Designing a nanobody against a Devosia Hpt domain

A methionine lay among the nonpolar side chains of a mostly helical site on the target, an Hpt domain-containing protein from Devosia sp. Nearby, glycines and alanines formed a patch with almost no side-chain bulk.

Target sequence: MVSQVLRKSEKTEERPAQRPIDMVHLSRQSLGDPGLEEEILRMFDQLAAAYVGRLRGAVKDDDTLLSLHSLKGASAGVGARAIASLTSEAEAEFRLEGKLSGERLADISMAVEEVRTYISELLGD

Starting nanobody: QVQLQESGGGLVQAGGSLRLSCAASGTISSIEIMGWYRQAPGKEREFVATIDYSGLAVYADSVKGRFTISRDNAKNTVYLQMNSLKPEDTAVYYCAVLGSESDDSPDFSFYWGQGTQVTVSS

Every structure and binding judgment here came from computation, not experiment. Each variant was made from the parent sequence, meaning the best design so far. Numbering is sequential along each chain, and residues belong to the nanobody unless marked as the target's.

1. Y59M/L98A/F108L shrank two CDR3 residues: L98, which lay against target A74 and G77, and F108, which covered target G73 and A76. Y59 had no stable contact. The variant ranked far worse. A98 lost touch with the target and L108 reached only target G73, suggesting that this patch needed bulk from the binder.

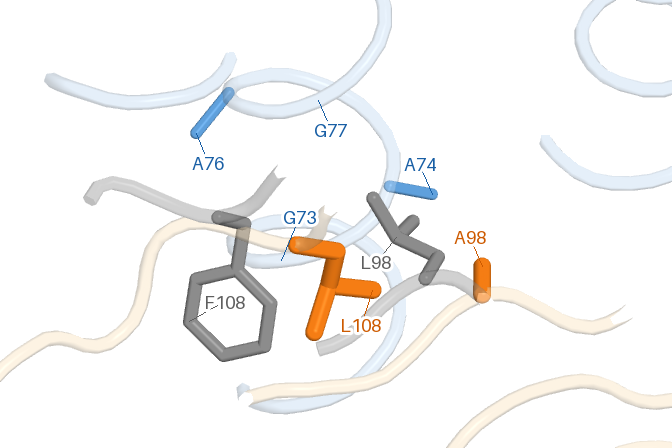
F108L and L98A near target G73, A74, A76 and G77, with old side chains gray, new ones orange and target residues blue. In every panel, a dashed line is a polar contact in that particular model; only those that persist from model to model count as bonds in the text.

2. S54H/F108Y changed a CDR2 serine hydrogen-bonded to target R54 and added a hydroxyl to the ring over target G73 and A76. The pair was predicted to be harmful. H54 traded the hydrogen bond for contact with target L66, and Y108 lost target A76. Either loss could have mattered.

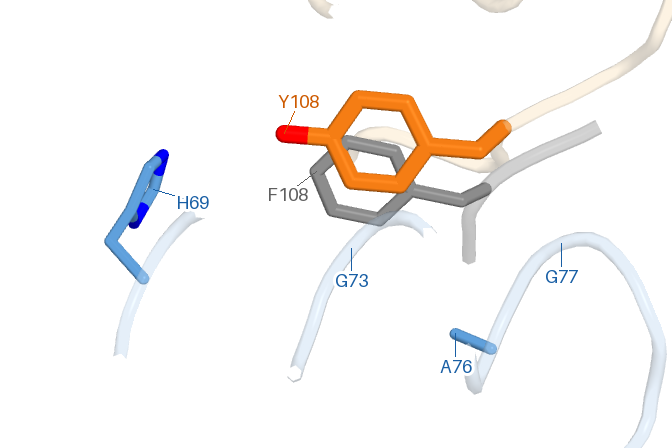
F108Y near target H69, G73, A76 and G77.

3. S54H/L98M again replaced the partner of target R54, along with the leucine on target A74 and G77. It ranked worse. H54 met target L66 without the hydrogen bond, while M98 kept only target A74. The missing bond was a suspect shared with variant 2, though never isolated.

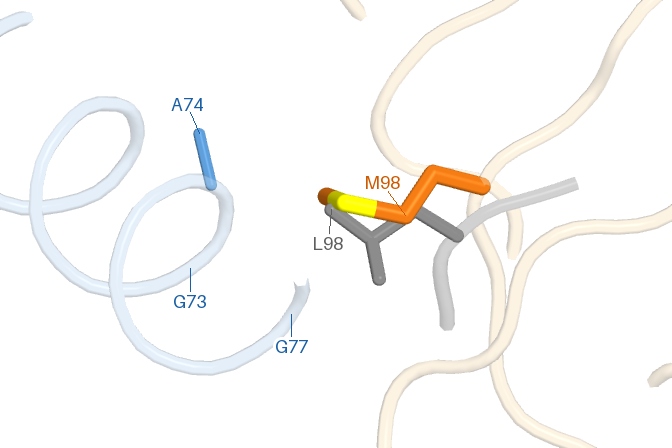
L98M near target G73, A74 and G77.

4. D52Y/F108L replaced a CDR2 aspartate hydrogen-bonded to target Y51 and the ring on target G73 and A76. Predicted binding weakened greatly, and the nanobody could not be placed reliably. Tyrosine may have crowded a polar contact, but F108L could also have contributed.

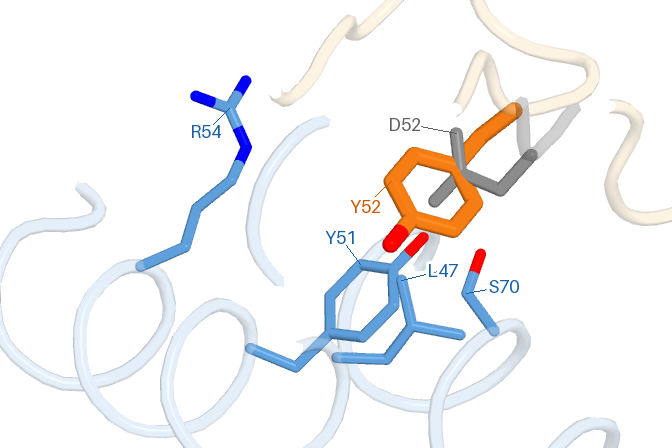
D52Y near target L47, Y51, R54 and S70.

5. L98Y put an aromatic ring where leucine met target A74 and G77. This mutation alone ranked far worse, leaving no dependable model of the complex. Presumably the space so close to the target helix could not hold a tyrosine.

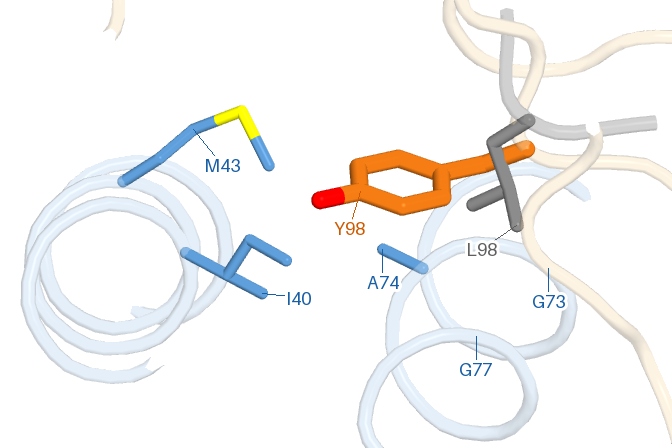
L98Y near target I40, M43, G73, A74 and G77.

6. S54R/L56T/F110P altered the serine bonded to target R54, the leucine on target L47, Y51 and R54, and a CDR3 phenylalanine on target Q29 and I40. The combination was predicted to be very harmful, and its binding geometry was uncertain. The new arginine may have repelled target R54, while proline may have disrupted the backbone hydrogen bond from F110 to target Q29.

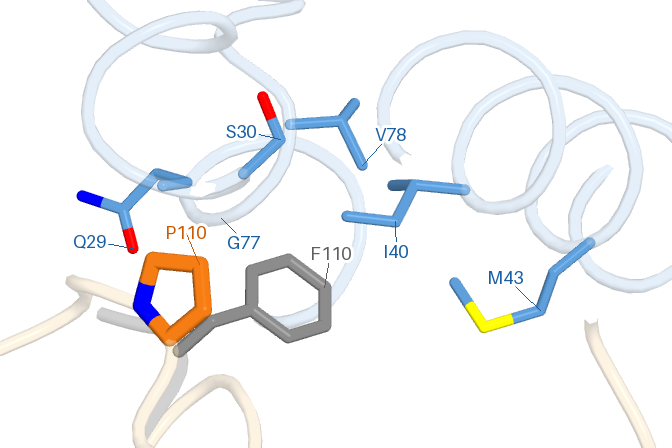
F110P, overlaid on the parent's pose, near target Q29, S30, I40, M43, G77 and V78.

7. E32N/V58I changed a CDR1 glutamate hydrogen-bonded to target H69 and S70, and a CDR2 valine on target Q46 and L47. The variant ranked better and became the parent sequence. N32 bonded to the backbone of target S70 and touched target G73, while I58 kept valine's partners. The shorter amide or isoleucine's extra carbon may have improved the fit.

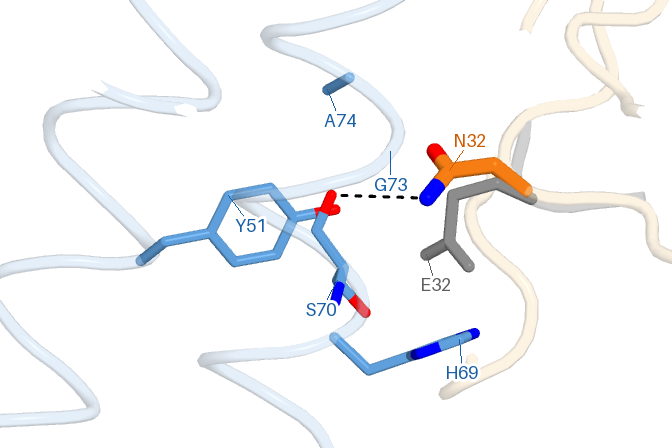
E32N near target Y51, H69, S70, G73 and A74.

8. S54D/F110W replaced the serine contacting target R54 and L66 and enlarged the ring on target Q29 and I40. It ranked far worse, even though D54 formed a salt bridge with target R54. W110 kept its backbone bond but packed against target M43 instead, and L98 lost target G77. Disturbed CDR3 packing may have outweighed the new charge pair.

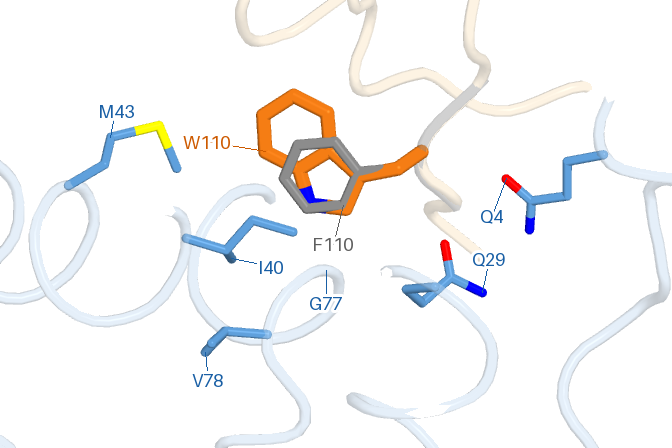
F110W near target Q4, Q29, I40, M43, G77 and V78.

9. Y53S/L56I/F108Y changed the tyrosine on target L66, the leucine on target L47, Y51 and R54, and the ring on target G73 and A76. These mutations were predicted to weaken binding. S53 only grazed target S70, I56 lost target L47, and Y108 again lost target A76, so thinner packing was a plausible cause.

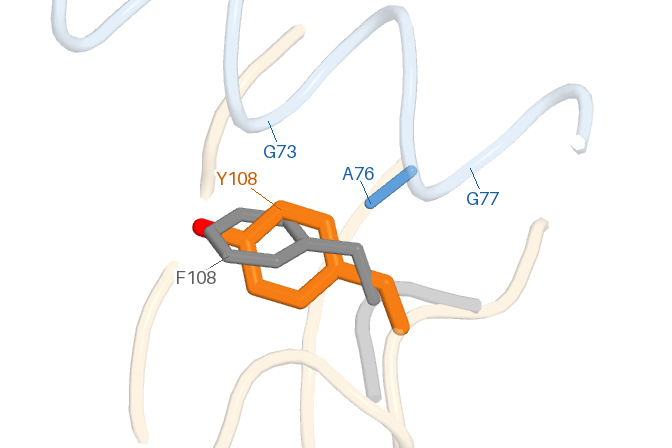
F108Y near target G73, A76 and G77.

10. S30E lengthened a CDR1 residue that had no lasting contact. It was predicted to be helpful and was carried forward. E30 lay against target H69 and hydrogen-bonded to it; elsewhere, L56 gained target A50 and D52 lost its packing against target Y51. Glutamate's reach probably restored a partner for the histidine once held by E32.

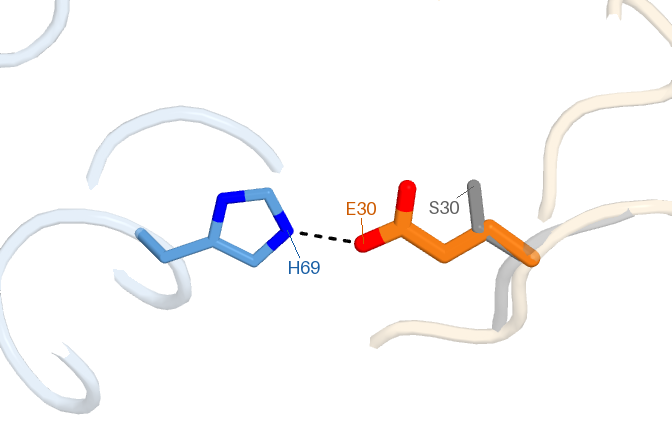
S30E near target H69.

11. L56Q/F110V put a polar residue in place of the leucine on target A50, Y51 and R54, and shrank the residue on target Q29 and I40. The result ranked far worse, with no trustworthy placement. Losing nonpolar surface in two loops at once was a likely reason.

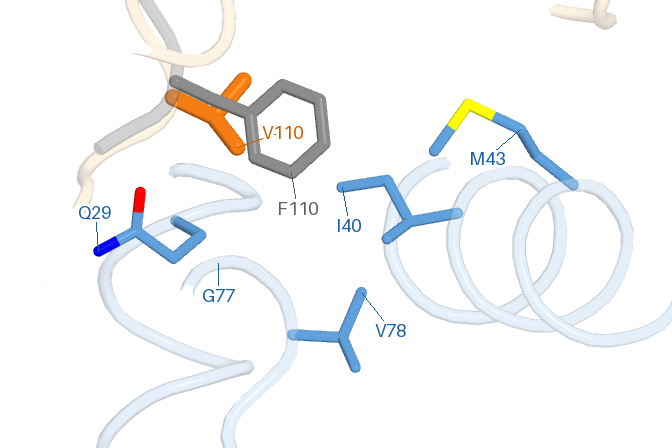
F110V near target Q29, I40, M43, G77 and V78.

12. D107E extended a CDR3 aspartate that made no consistent contact. The mutation was predicted to be harmless but brought no gain, so it was not kept. E107 likewise found no steady partner.

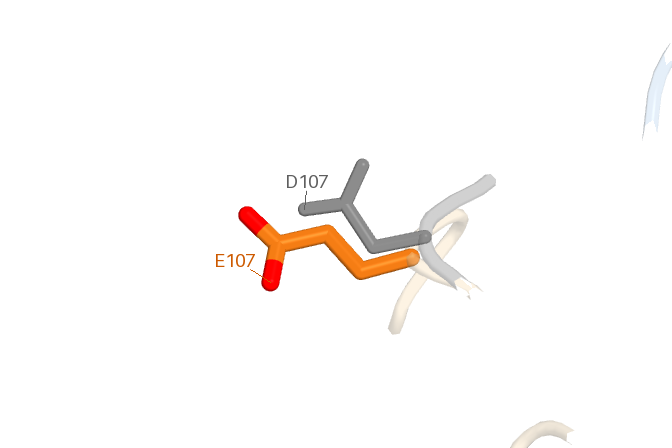
D107E, with no target residue close enough to draw.

13. I33L/D107E/S109Y combined that extension with changes to I33 in CDR1, by then on target M43 and L47, and S109 in CDR3, which brushed target Q29. Predicted binding strengthened, and all three entered the parent sequence. L33 kept both partners, E107 formed a salt bridge with target R81, and Y109 rested on target H25 and Q29. Since D107E alone had changed little, its bridge apparently depended on the accompanying mutations.

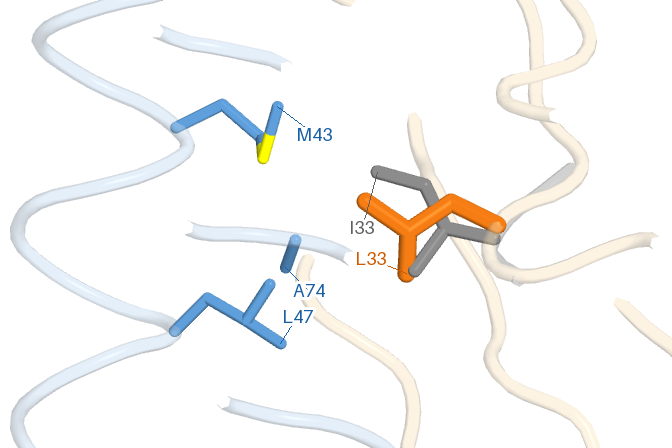
I33L near target M43, L47 and A74.

14. L33I/I58L/F108D swapped isomers at position 33, on target M43 and L47, and position 58, on target Q46 and L47, and replaced the ring on target G73 and A76 with an acid. It ranked worse. I33 lost target M43, L58 kept its partners, and D108 left the patch, just grazing target Q29. New backbone bonds from E107 and Y109 to target Q29 suggested a rearranged loop that did not make up for the lost packing.

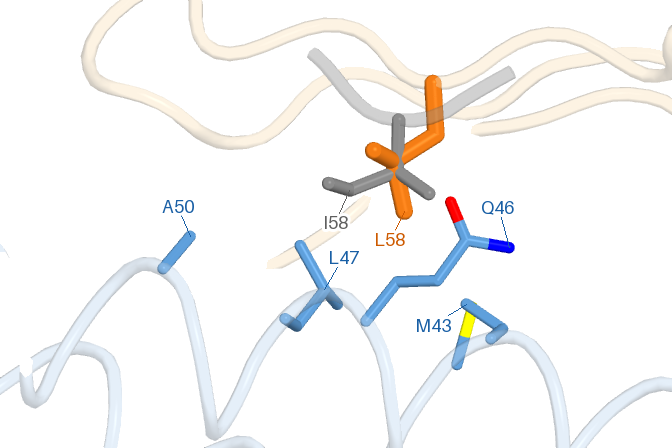
I58L near target M43, Q46, L47 and A50.

15. L56V/I58F/L98K changed three aliphatic residues: L56 on target A50, Y51 and R54, I58 on target Q46 and L47, and L98 on target A74 and G77. The set was predicted to be very harmful, and no reliable complex emerged. Burying lysine's charge may have been costly, although the CDR2 mutations could have shared the blame.

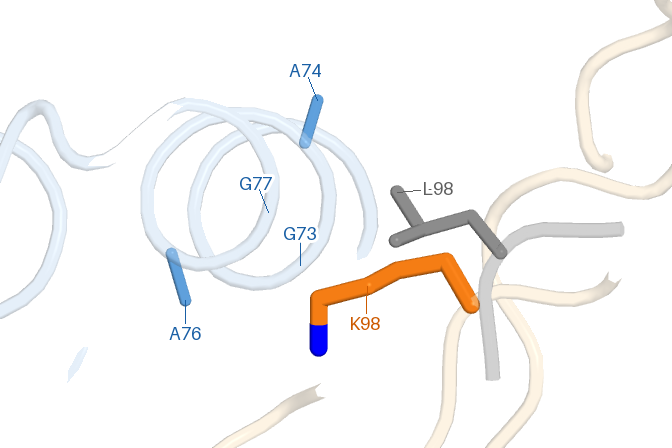
L98K near target G73, A74, A76 and G77.

16. Y59I/Y109R replaced one tyrosine that skimmed target Q46 and another that lay on target H25 and Q29. The ranking hardly moved, and the parent sequence stayed. I59 had no stable contact, R109 only brushed target Q29, and the bridge from E107 to target R81 disappeared. Those contacts therefore seemed dispensable.

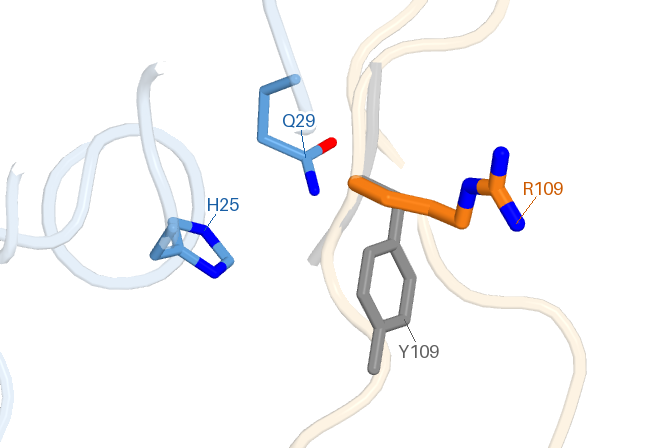
Y109R near target H25 and Q29.

17. I58R placed a long, charged side chain where isoleucine met target Q46 and L47. It was predicted to weaken binding greatly. R58 hydrogen-bonded to target Q46 but lost target L47, while framework residues Y37, R45 and F47 lost target I40, L36 and M43, respectively. Accommodating arginine probably shifted the framework's seat on the target.

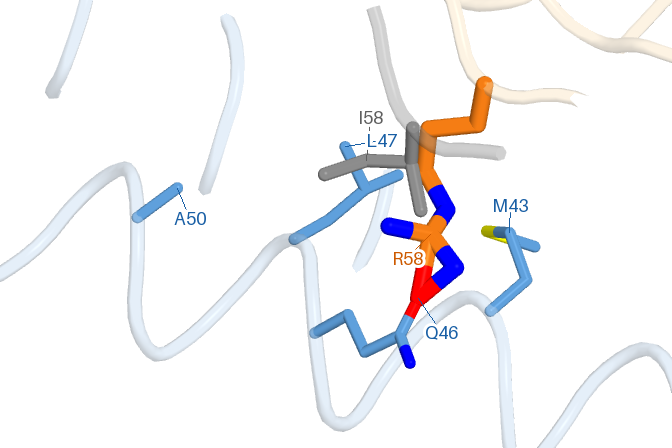
I58R near target M43, Q46, L47 and A50.

18. Y59I alone replaced the tyrosine that skimmed target Q46. It ranked about the same and was not adopted. I59 made no lasting contact, consistent with a position at the margin of the interface.

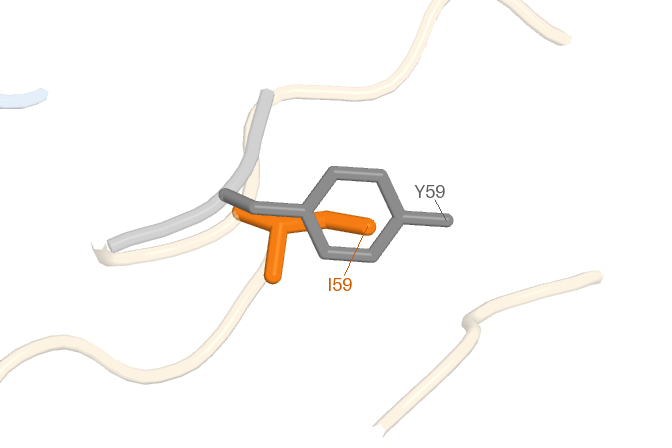
Y59I, with no target residue close enough to draw.

The best design was variant 13, carrying S30E/E32N/I33L/V58I/D107E/S109Y. It ranked far better than the start, and its interface was predicted with confidence.

Final sequence: QVQLQESGGGLVQAGGSLRLSCAASGTISEINLMGWYRQAPGKEREFVATIDYSGLAIYADSVKGRFTISRDNAKNTVYLQMNSLKPEDTAVYYCAVLGSESDDSPEFYFYWGQGTQVTVSS

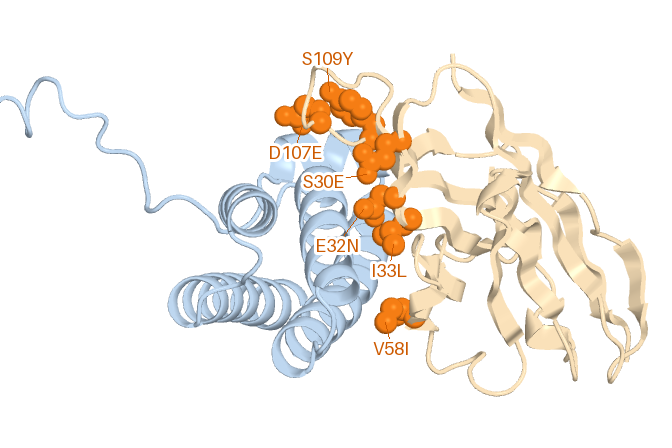
The whole final complex, with the target pale blue, the binder pale orange and side chains that differ from the start as orange spheres.

For this target, the predictions favored closely fitted nonpolar side chains. In CDR3, L98 and F108 covered the glycine and alanine patch, and F110 met target Q29, I40 and V78. L33, L56 and I58 lined the target helix from M43 to R54, while framework residues Y37, F47 and W112 added packing around target L36 and M43.

Around this core, the predictions favored modest polar partners: E30 for target H69, N32 for the backbone of target S70, D52 for target Y51 and S54 for target R54. Positions 59, 107 and 109 tolerated some change.

The clearest things to avoid were tyrosine at 98 and arginine at 58, each tested alone. Every variant that altered S54, L56, F108 or F110 also ranked lower, though always alongside other mutations. In these predictions, a new hydrogen bond or salt bridge did not rescue a variant whose core packing was disturbed.